Substitutions in a minibinder against a RelE/ParE family toxin

The target was a RelE/ParE family toxin from a type II toxin-antitoxin system of Ekhidna sp., possibly a single domain of the full protein.

Target sequence: MNNYEVEATEAFMNKLLIIIDRIKEDRPTVAKKLRKEILQIVKSLRKMPFRYRQSIYFEDENTRDLIFKGFTIIYEIQNEKVVVFSIVKHQSIP

Starting minibinder, 89 residues: DEDMSPEERAAYELAQELARRMTAEEFARLLDELLRSGKMSRIGLVGFARGYFAVGGPVFNFNDEDVDVDAVWEEFLRANEEEERRRRQ

Predicted starting complex, target first:
């Protein structure tokens, strides 16, 4: 069982920052907990990153969606490396 | 993968050009708008994301099982503040 290298892009980290700052205005403890949970889930992609479904946003077999607490974390798998490049709010209405 | 459609290639080249002119925060907002608006196809979005990766920029590693994710977050904040100062000079 291979461990993958996991990187997050600056774009992902900035989108996460925008999300967290919005929550922090009203609920700072919730914001800190969510940030840590999301980053821990990103870290978990070191193992078995193909376990999540192919992305609905990107027409590519190696791009995957990880759904967590109404967010979709989008990442690409190449050559035993995972690049986490976006996070979007999961939309309940099409 | 190596056989980019014309649509994917156009988006790839556009993202490379924009990444040279934008901060990472500006680019993240643009990517969010493209995902929400539907103005770019799912194939175009692949090219766009890969074009951004090709230009580069700092990446944040979670390669160690014991890595402290809060420390990685603080590394990002420091790098982000330094980049914004340099781009505004």
């Amino acid at each position: 069982m291979n461990n993958y290298e996991v990187e997050a892009t600056e774009a992902f980290m900035n989108k996460l920052l925008i999300i967290i700052d919005r929550i922090k205005e009203d609920r700072p403890t919730v914001a800190k907990k969510l940030r840590k949970e999301i980053l821990q889930i990103v870290k978990s992609l070191r193992k078995m990153p193909f376990r999540y479904r192919q992305s609905i946003y990107f027409e590519d077999e190696n791009t995957r969606d990880l759904i967590f607490k109404g967010f979709t974390i989008i990442y690409e798998i190449q050559n035993e490396k995972v690049v986490v490049f976006s996070i979007v709010k999961h939309q309940s209405i099409p | 993968d190596e056989d980019m459609s014309p649509e994917e290639r156009a988006a790839y080249e556009l993202a490379q050009e924009l990444a040279r002119r934008m901060t990472a925060e500006e680019f993240a907002r643009l990517l969010d708008e493209l995902l929400r608006s539907g103005k770019m196809s799912r194939i175009g979005l692949v090219g766009f994301a890969r074009g951004y990766f090709a230009v580069g920029g700092p990446v944040f590693n979670f390669n160690d099982e014991d890595v402290d994710v809060d420390a990685v977050w603080e590394e990002f904040l420091r790098a982000n503040e330094e980049e914004e100062r340099r781009r505004r000079q």

The site covered the target's strand from Glu5 to Thr9, a helical face including Met13, Leu17, Leu39 and Lys43, a sheet surface around Val83 and Phe85, and a loop carrying Tyr57 and Phe58. All structures and outcomes here were computed, and none was tested experimentally. Each step was compared with the parent, meaning the best design up to that point.

1. F53G left predicted binding about the same, and the starting design remained the parent. Phe53, in the binder's third helix, had rested against target Thr9, Val83 and Phe85, whereas glycine only grazed target Glu10. Some binder contacts with target Glu59 also disappeared. Since deleting the whole ring was tolerated, it probably offered little net benefit.

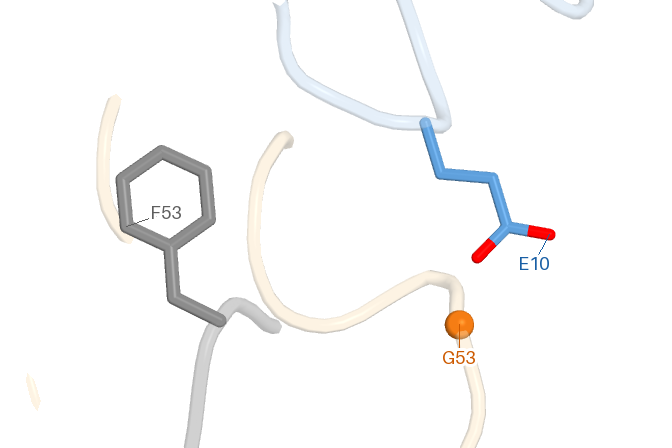
F53G near target Glu10, with the old binder overlaid on the new pose, the old residue in gray, the new in orange and the target in blue. The close-ups each come from a single predicted structure, whose polar contacts are dashed; a bond that most other predictions lack is treated as absent in the text.

2. L45E made no real difference to predicted binding and was not kept. The third-helix leucine had touched target Phe58, while glutamate reached target Val88 and formed a salt bridge with target Lys15. Binder Asp32 switched its own salt bridge from that lysine to target Arg22, so the exchanges may have cancelled out.

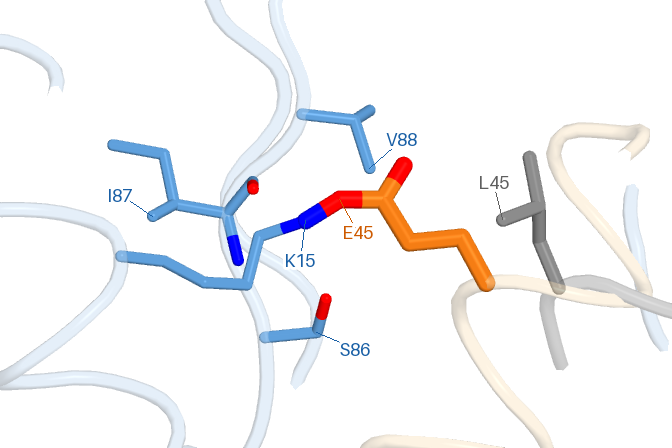
L45E with target Lys15 and Val88, the old binder overlaid on the new pose.

3. D64Y gave a predicted loss and was dropped. Either side chain in this binder loop only brushed target Lys43 and Arg46, which did not explain the result. Farther away, binder Arg42 and Ile43 lost contacts with target Glu59, as did binder Val46 with target Phe58, suggesting an indirect effect.

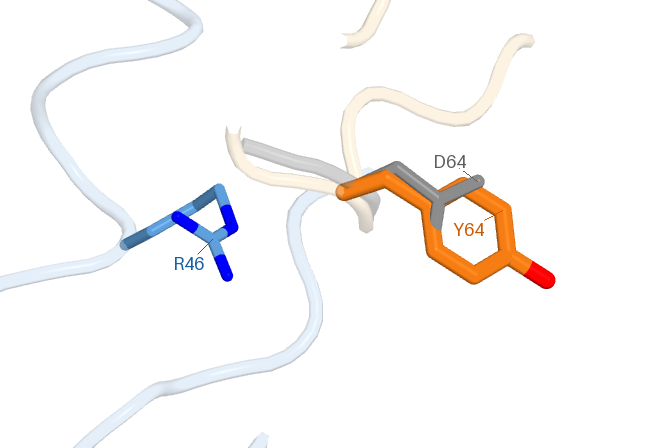
D64Y beside target Arg46.

4. F60V/D66P was predicted to diminish binding severely and was discarded. Phe60, on the binder's strand, had made a backbone hydrogen bond to target Ala8 and lain against target Glu10 and Met13, while binder loop residue Asp66 hardly reached target Lys43. The variant could not be placed reliably on the target. Valine may have left a gap, or proline may have distorted the loop, but the effects could not be separated.

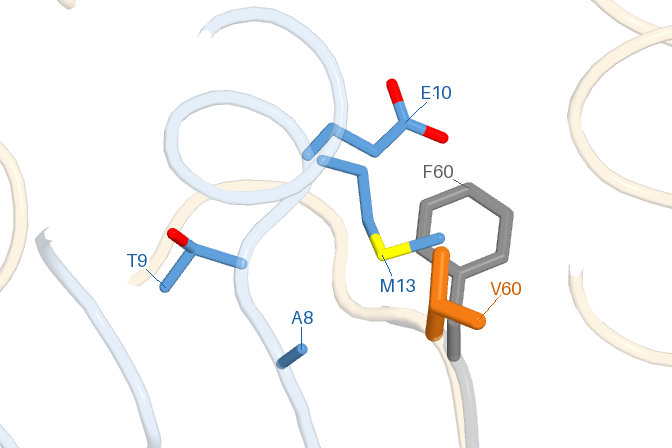
F60V with target Ala8, Thr9, Glu10 and Met13.

5. F53I produced a large predicted gain, and this design became the parent. Isoleucine kept the packing against target Val83 and Phe85 and touched target Glu76 in place of Thr9. The gain came even though binder Arg36 moved near the similarly charged target Lys15. Taken with the neutral glycine result, this suggested that a compact, branched hydrophobe fitted the sheet better than either a ring or an empty space.

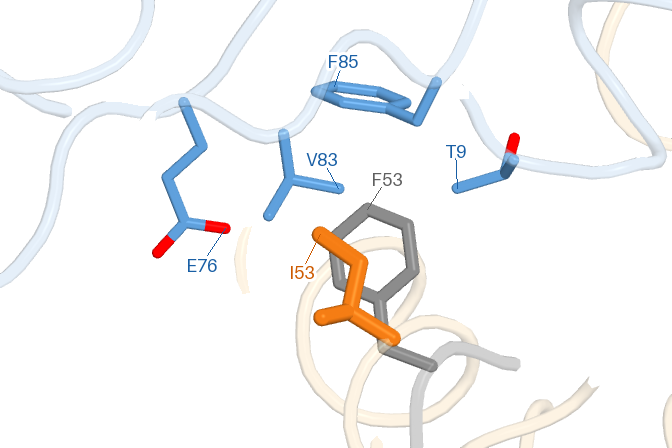
F53I among target Thr9, Glu76, Val83 and Phe85.

6. With N61H, predicted binding stayed level and the parent was retained. Asparagine on the binder's strand had only skimmed target Val6 and Glu7. Histidine settled against that glutamate, but the added contact apparently counted for little.

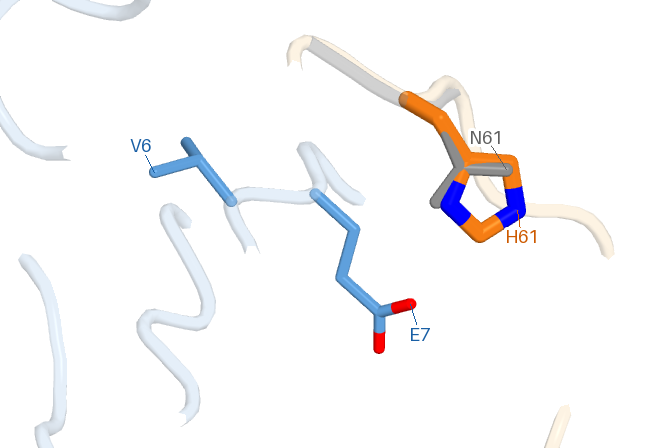
N61H next to target Val6 and Glu7.

7. V72A led to a predicted loss and was set aside. Both residues, in the binder's fourth helix, made only marginal contact with target Met13. However, binder Val67 and Val69 stopped packing against target Lys43, so the larger side chain may have supported the junction of loop and helix that held them in place.

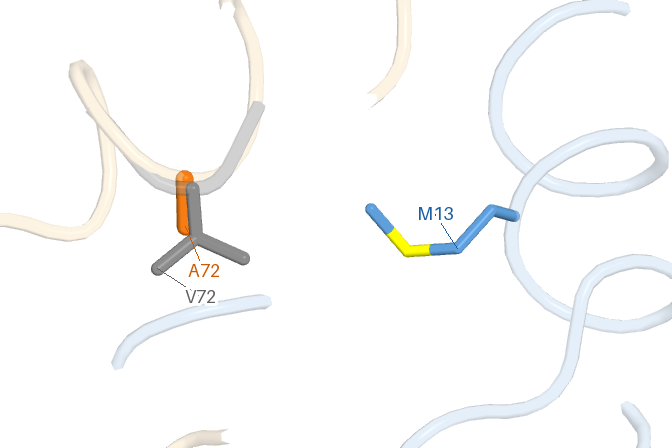
V72A near target Met13.

8. A49V/P58L was predicted to boost binding, and both substitutions joined F53I in the parent. In the third helix, valine met target Phe58 and Phe85 as alanine had, with more nonpolar bulk. In the loop before the binder's strand, leucine still leaned on target Glu10 and added a backbone hydrogen bond to it, plausibly using the amide hydrogen that proline lacks. Binder Arg42 also gained a hydrogen bond to the backbone of target Phe58, and binder Arg36 no longer sat close to target Lys15. Neither substitution was tested alone.

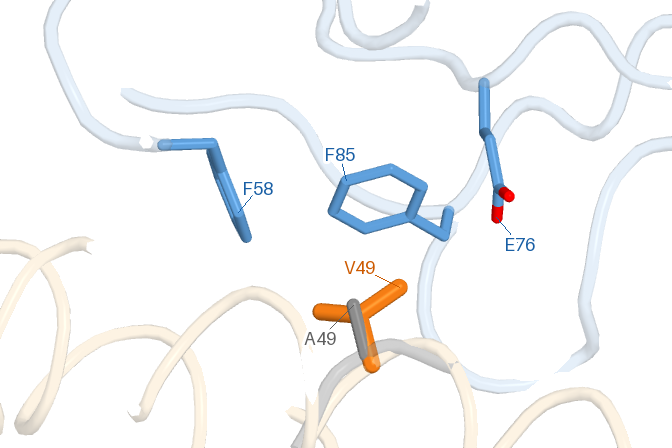
A49V with target Phe58, Glu76 and Phe85.

9. L30V/N80D had little effect on predicted binding and was not carried forward. Binder position 30, in the second helix, had no lasting target contact in either form. Position 80, in the fourth helix, stayed at the fringe of target Asn14 and Leu17, where a new negative charge seemed tolerable.

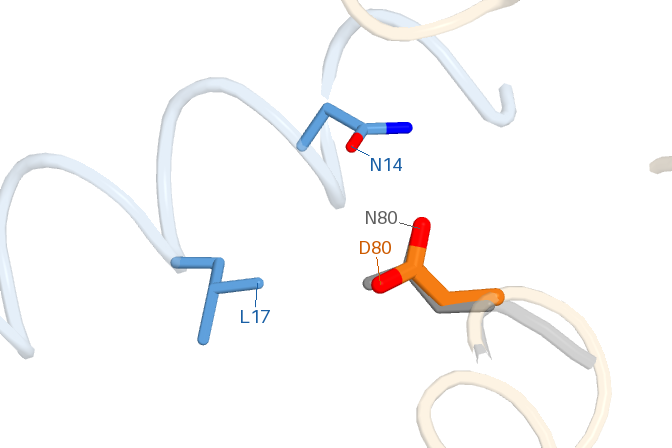
N80D near target Asn14 and Leu17.

10. L35R brought a predicted loss, so the parent stood. This second-helix leucine had nestled against target Tyr57 and Phe58. Arginine kept the tyrosine contact but traded the phenylalanine for target Val88, and binder Arg42 lost its hydrogen bonds to the backbone of target Ile56 and Phe58. A long, charged side chain probably suited this aromatic loop less well.

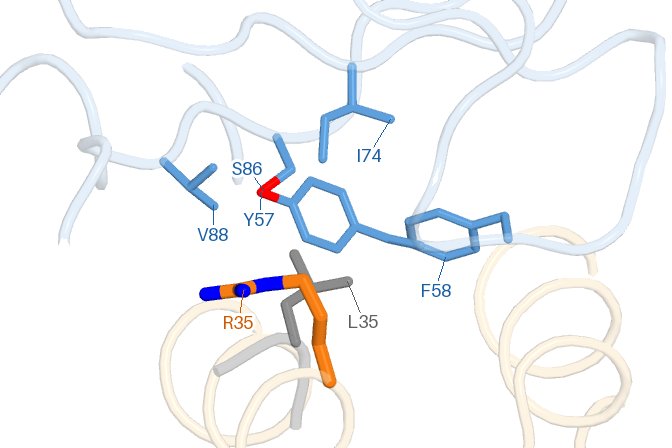
L35R with target Tyr57, Phe58 and Val88.

11. For L58R/F60Y, the prediction was essentially unchanged, and neither was adopted. Binder Arg58 kept the backbone hydrogen bond to target Glu10 and replaced packing with a salt bridge. Binder Tyr60 held on to target Ala8 and Met13, though not Glu10. The preserved backbone pairing and similar ring size may explain the tolerance.

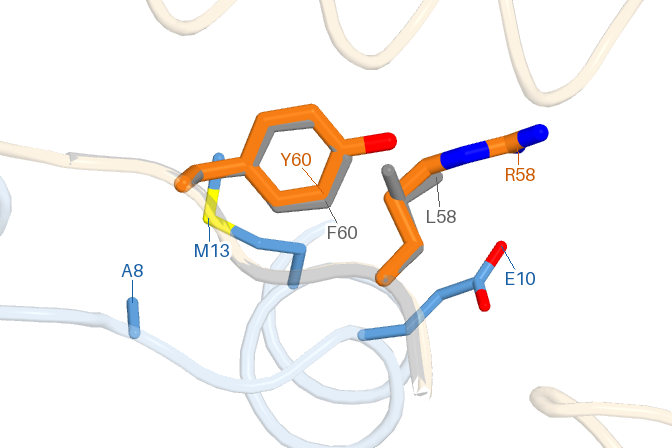
L58R/F60Y with target Ala8, Glu10 and Met13.

12. D66E was neutral in the prediction, leaving the parent in place. The longer acidic side chain in this binder loop still made only glancing contact with target Lys43 and gained no salt bridge.

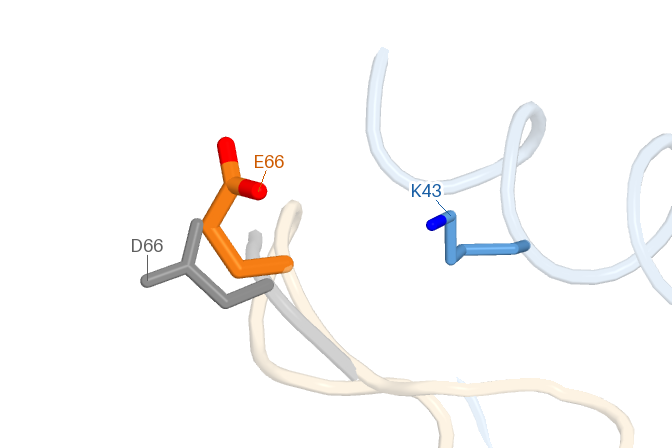
D66E beside target Lys43.

13. V59T yielded neither a predicted gain nor a loss and was not retained. Threonine, similar in shape to valine and also comfortable in a strand, kept the packing against target Glu7 and added a hydrogen bond to it. That bond may have done little more than replace one to water.

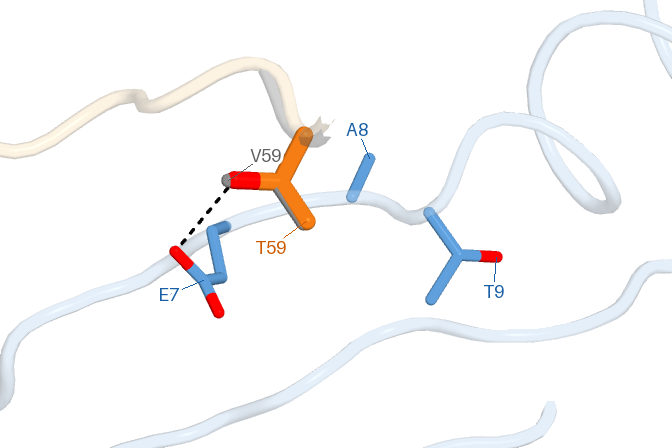
V59T along target Glu7, Ala8 and Thr9.

14. After E2S, predicted binding was much as before, and the parent stayed. Neither residue at the binder's N-terminal end made a persistent contact with the target.

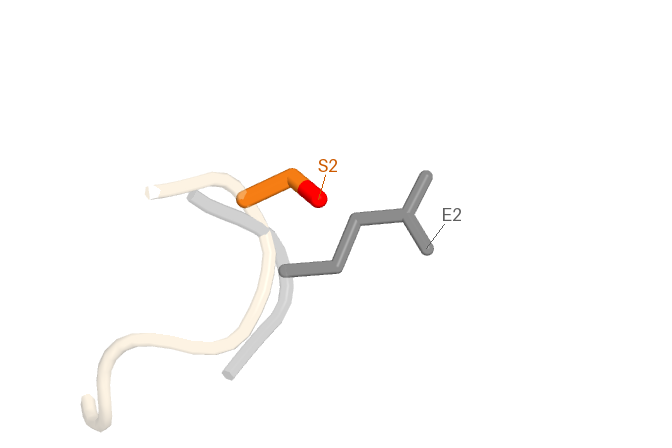
E2S, with no target residue close enough to be drawn.

15. A24S/R50Y was predicted to diminish binding and was rejected. Serine in the second helix stayed against target Glu10 and added a hydrogen bond to target Asn14. In the third helix, Arg50 had formed salt bridges with target Asp60 and Glu76, which tyrosine replaced with hydrogen bonds and packing against the glutamate. Losing the positive charge between these acids was a plausible cause, although the serine could not be ruled out.

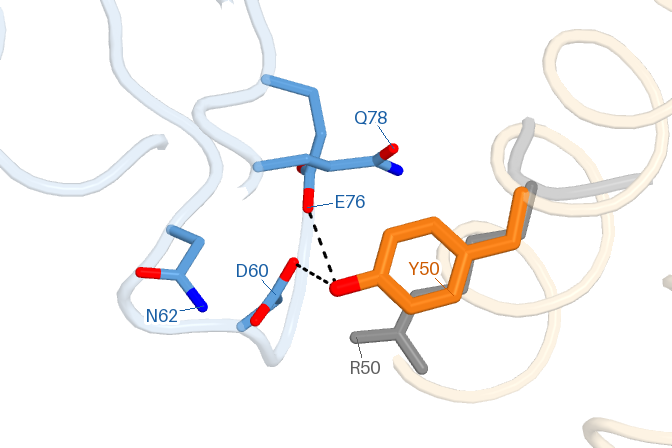
R50Y with target Asp60, Asn62, Glu76 and Gln78.

16. R29F/R36T scarcely moved the prediction and was not taken up. In the binder's second helix, Arg29 had lain against target Ile18, a contact that phenylalanine did not maintain and that appeared dispensable. Binder position 36 had no stable target partner before or after.

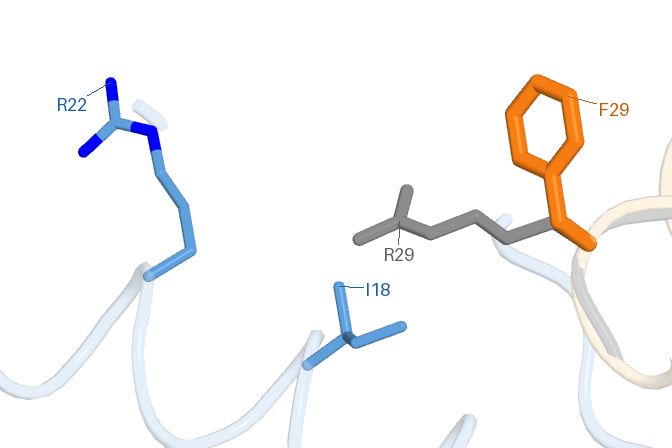
R29F with target Ile18 and Arg22.

17. A28V/F60W resulted in a predicted loss and was not kept. Valine in the second helix retained contact with target Ala11 and extended to Lys15. Tryptophan preserved the contacts of binder Phe60 and added target Thr9, but binder Leu58 stopped packing against target Glu10. Extra bulk at either position may have crowded the interface.

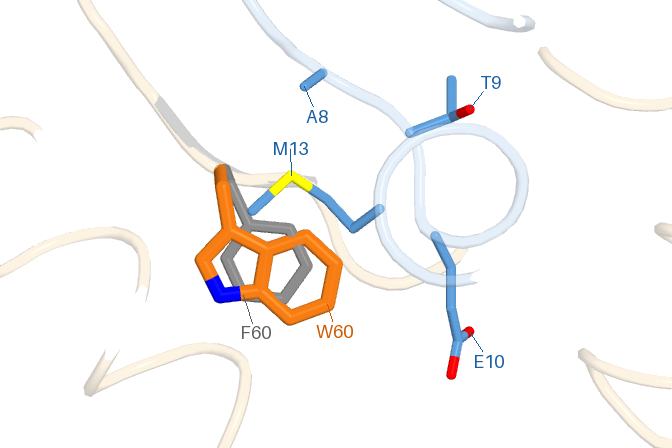
F60W with target Ala8, Thr9, Glu10 and Met13.

The best design overall came from step 8 and carried A49V/F53I/P58L, a large predicted gain over the start.

Final sequence: DEDMSPEERAAYELAQELARRMTAEEFARLLDELLRSGKMSRIGLVGFVRGYIAVGGLVFNFNDEDVDVDAVWEEFLRANEEEERRRRQ

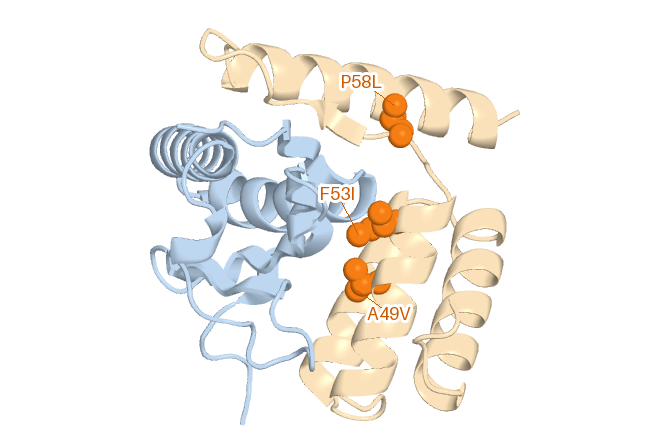
The final complex, with the target in pale blue, the binder in pale orange and the side chains that differ from the start as orange spheres.

Against the target's Val83, Phe85 and Phe58, the predictions favored compact hydrophobes: most clearly isoleucine at binder position 53, and possibly valine at 49. Along the target's strand, they favored backbone pairing through binder positions 58, 60 and 62. Leucine or arginine served at 58 and phenylalanine or tyrosine at 60, with the ring against target Met13.

In the favored design, binder Leu35 and Arg42 held the target's aromatic loop, and binder Arg50 bridged target Asp60 and Glu76. Binder Phe62, Val69, Trp73 and Phe76 covered the target's helical face with hydrophobic side chains, while binder Asp70 paired with target Arg35 and Lys36. That group, like binder Arg42, was never varied, so its role rested on modelled contacts alone.

The predictions argued against arginine at binder position 35, tyrosine at 64 and alanine at 72. They also disfavored F60V/D66P, A24S/R50Y and A28V/F60W, without showing which member of each pair was responsible. Extra contacts with target Glu7 brought no predicted gain.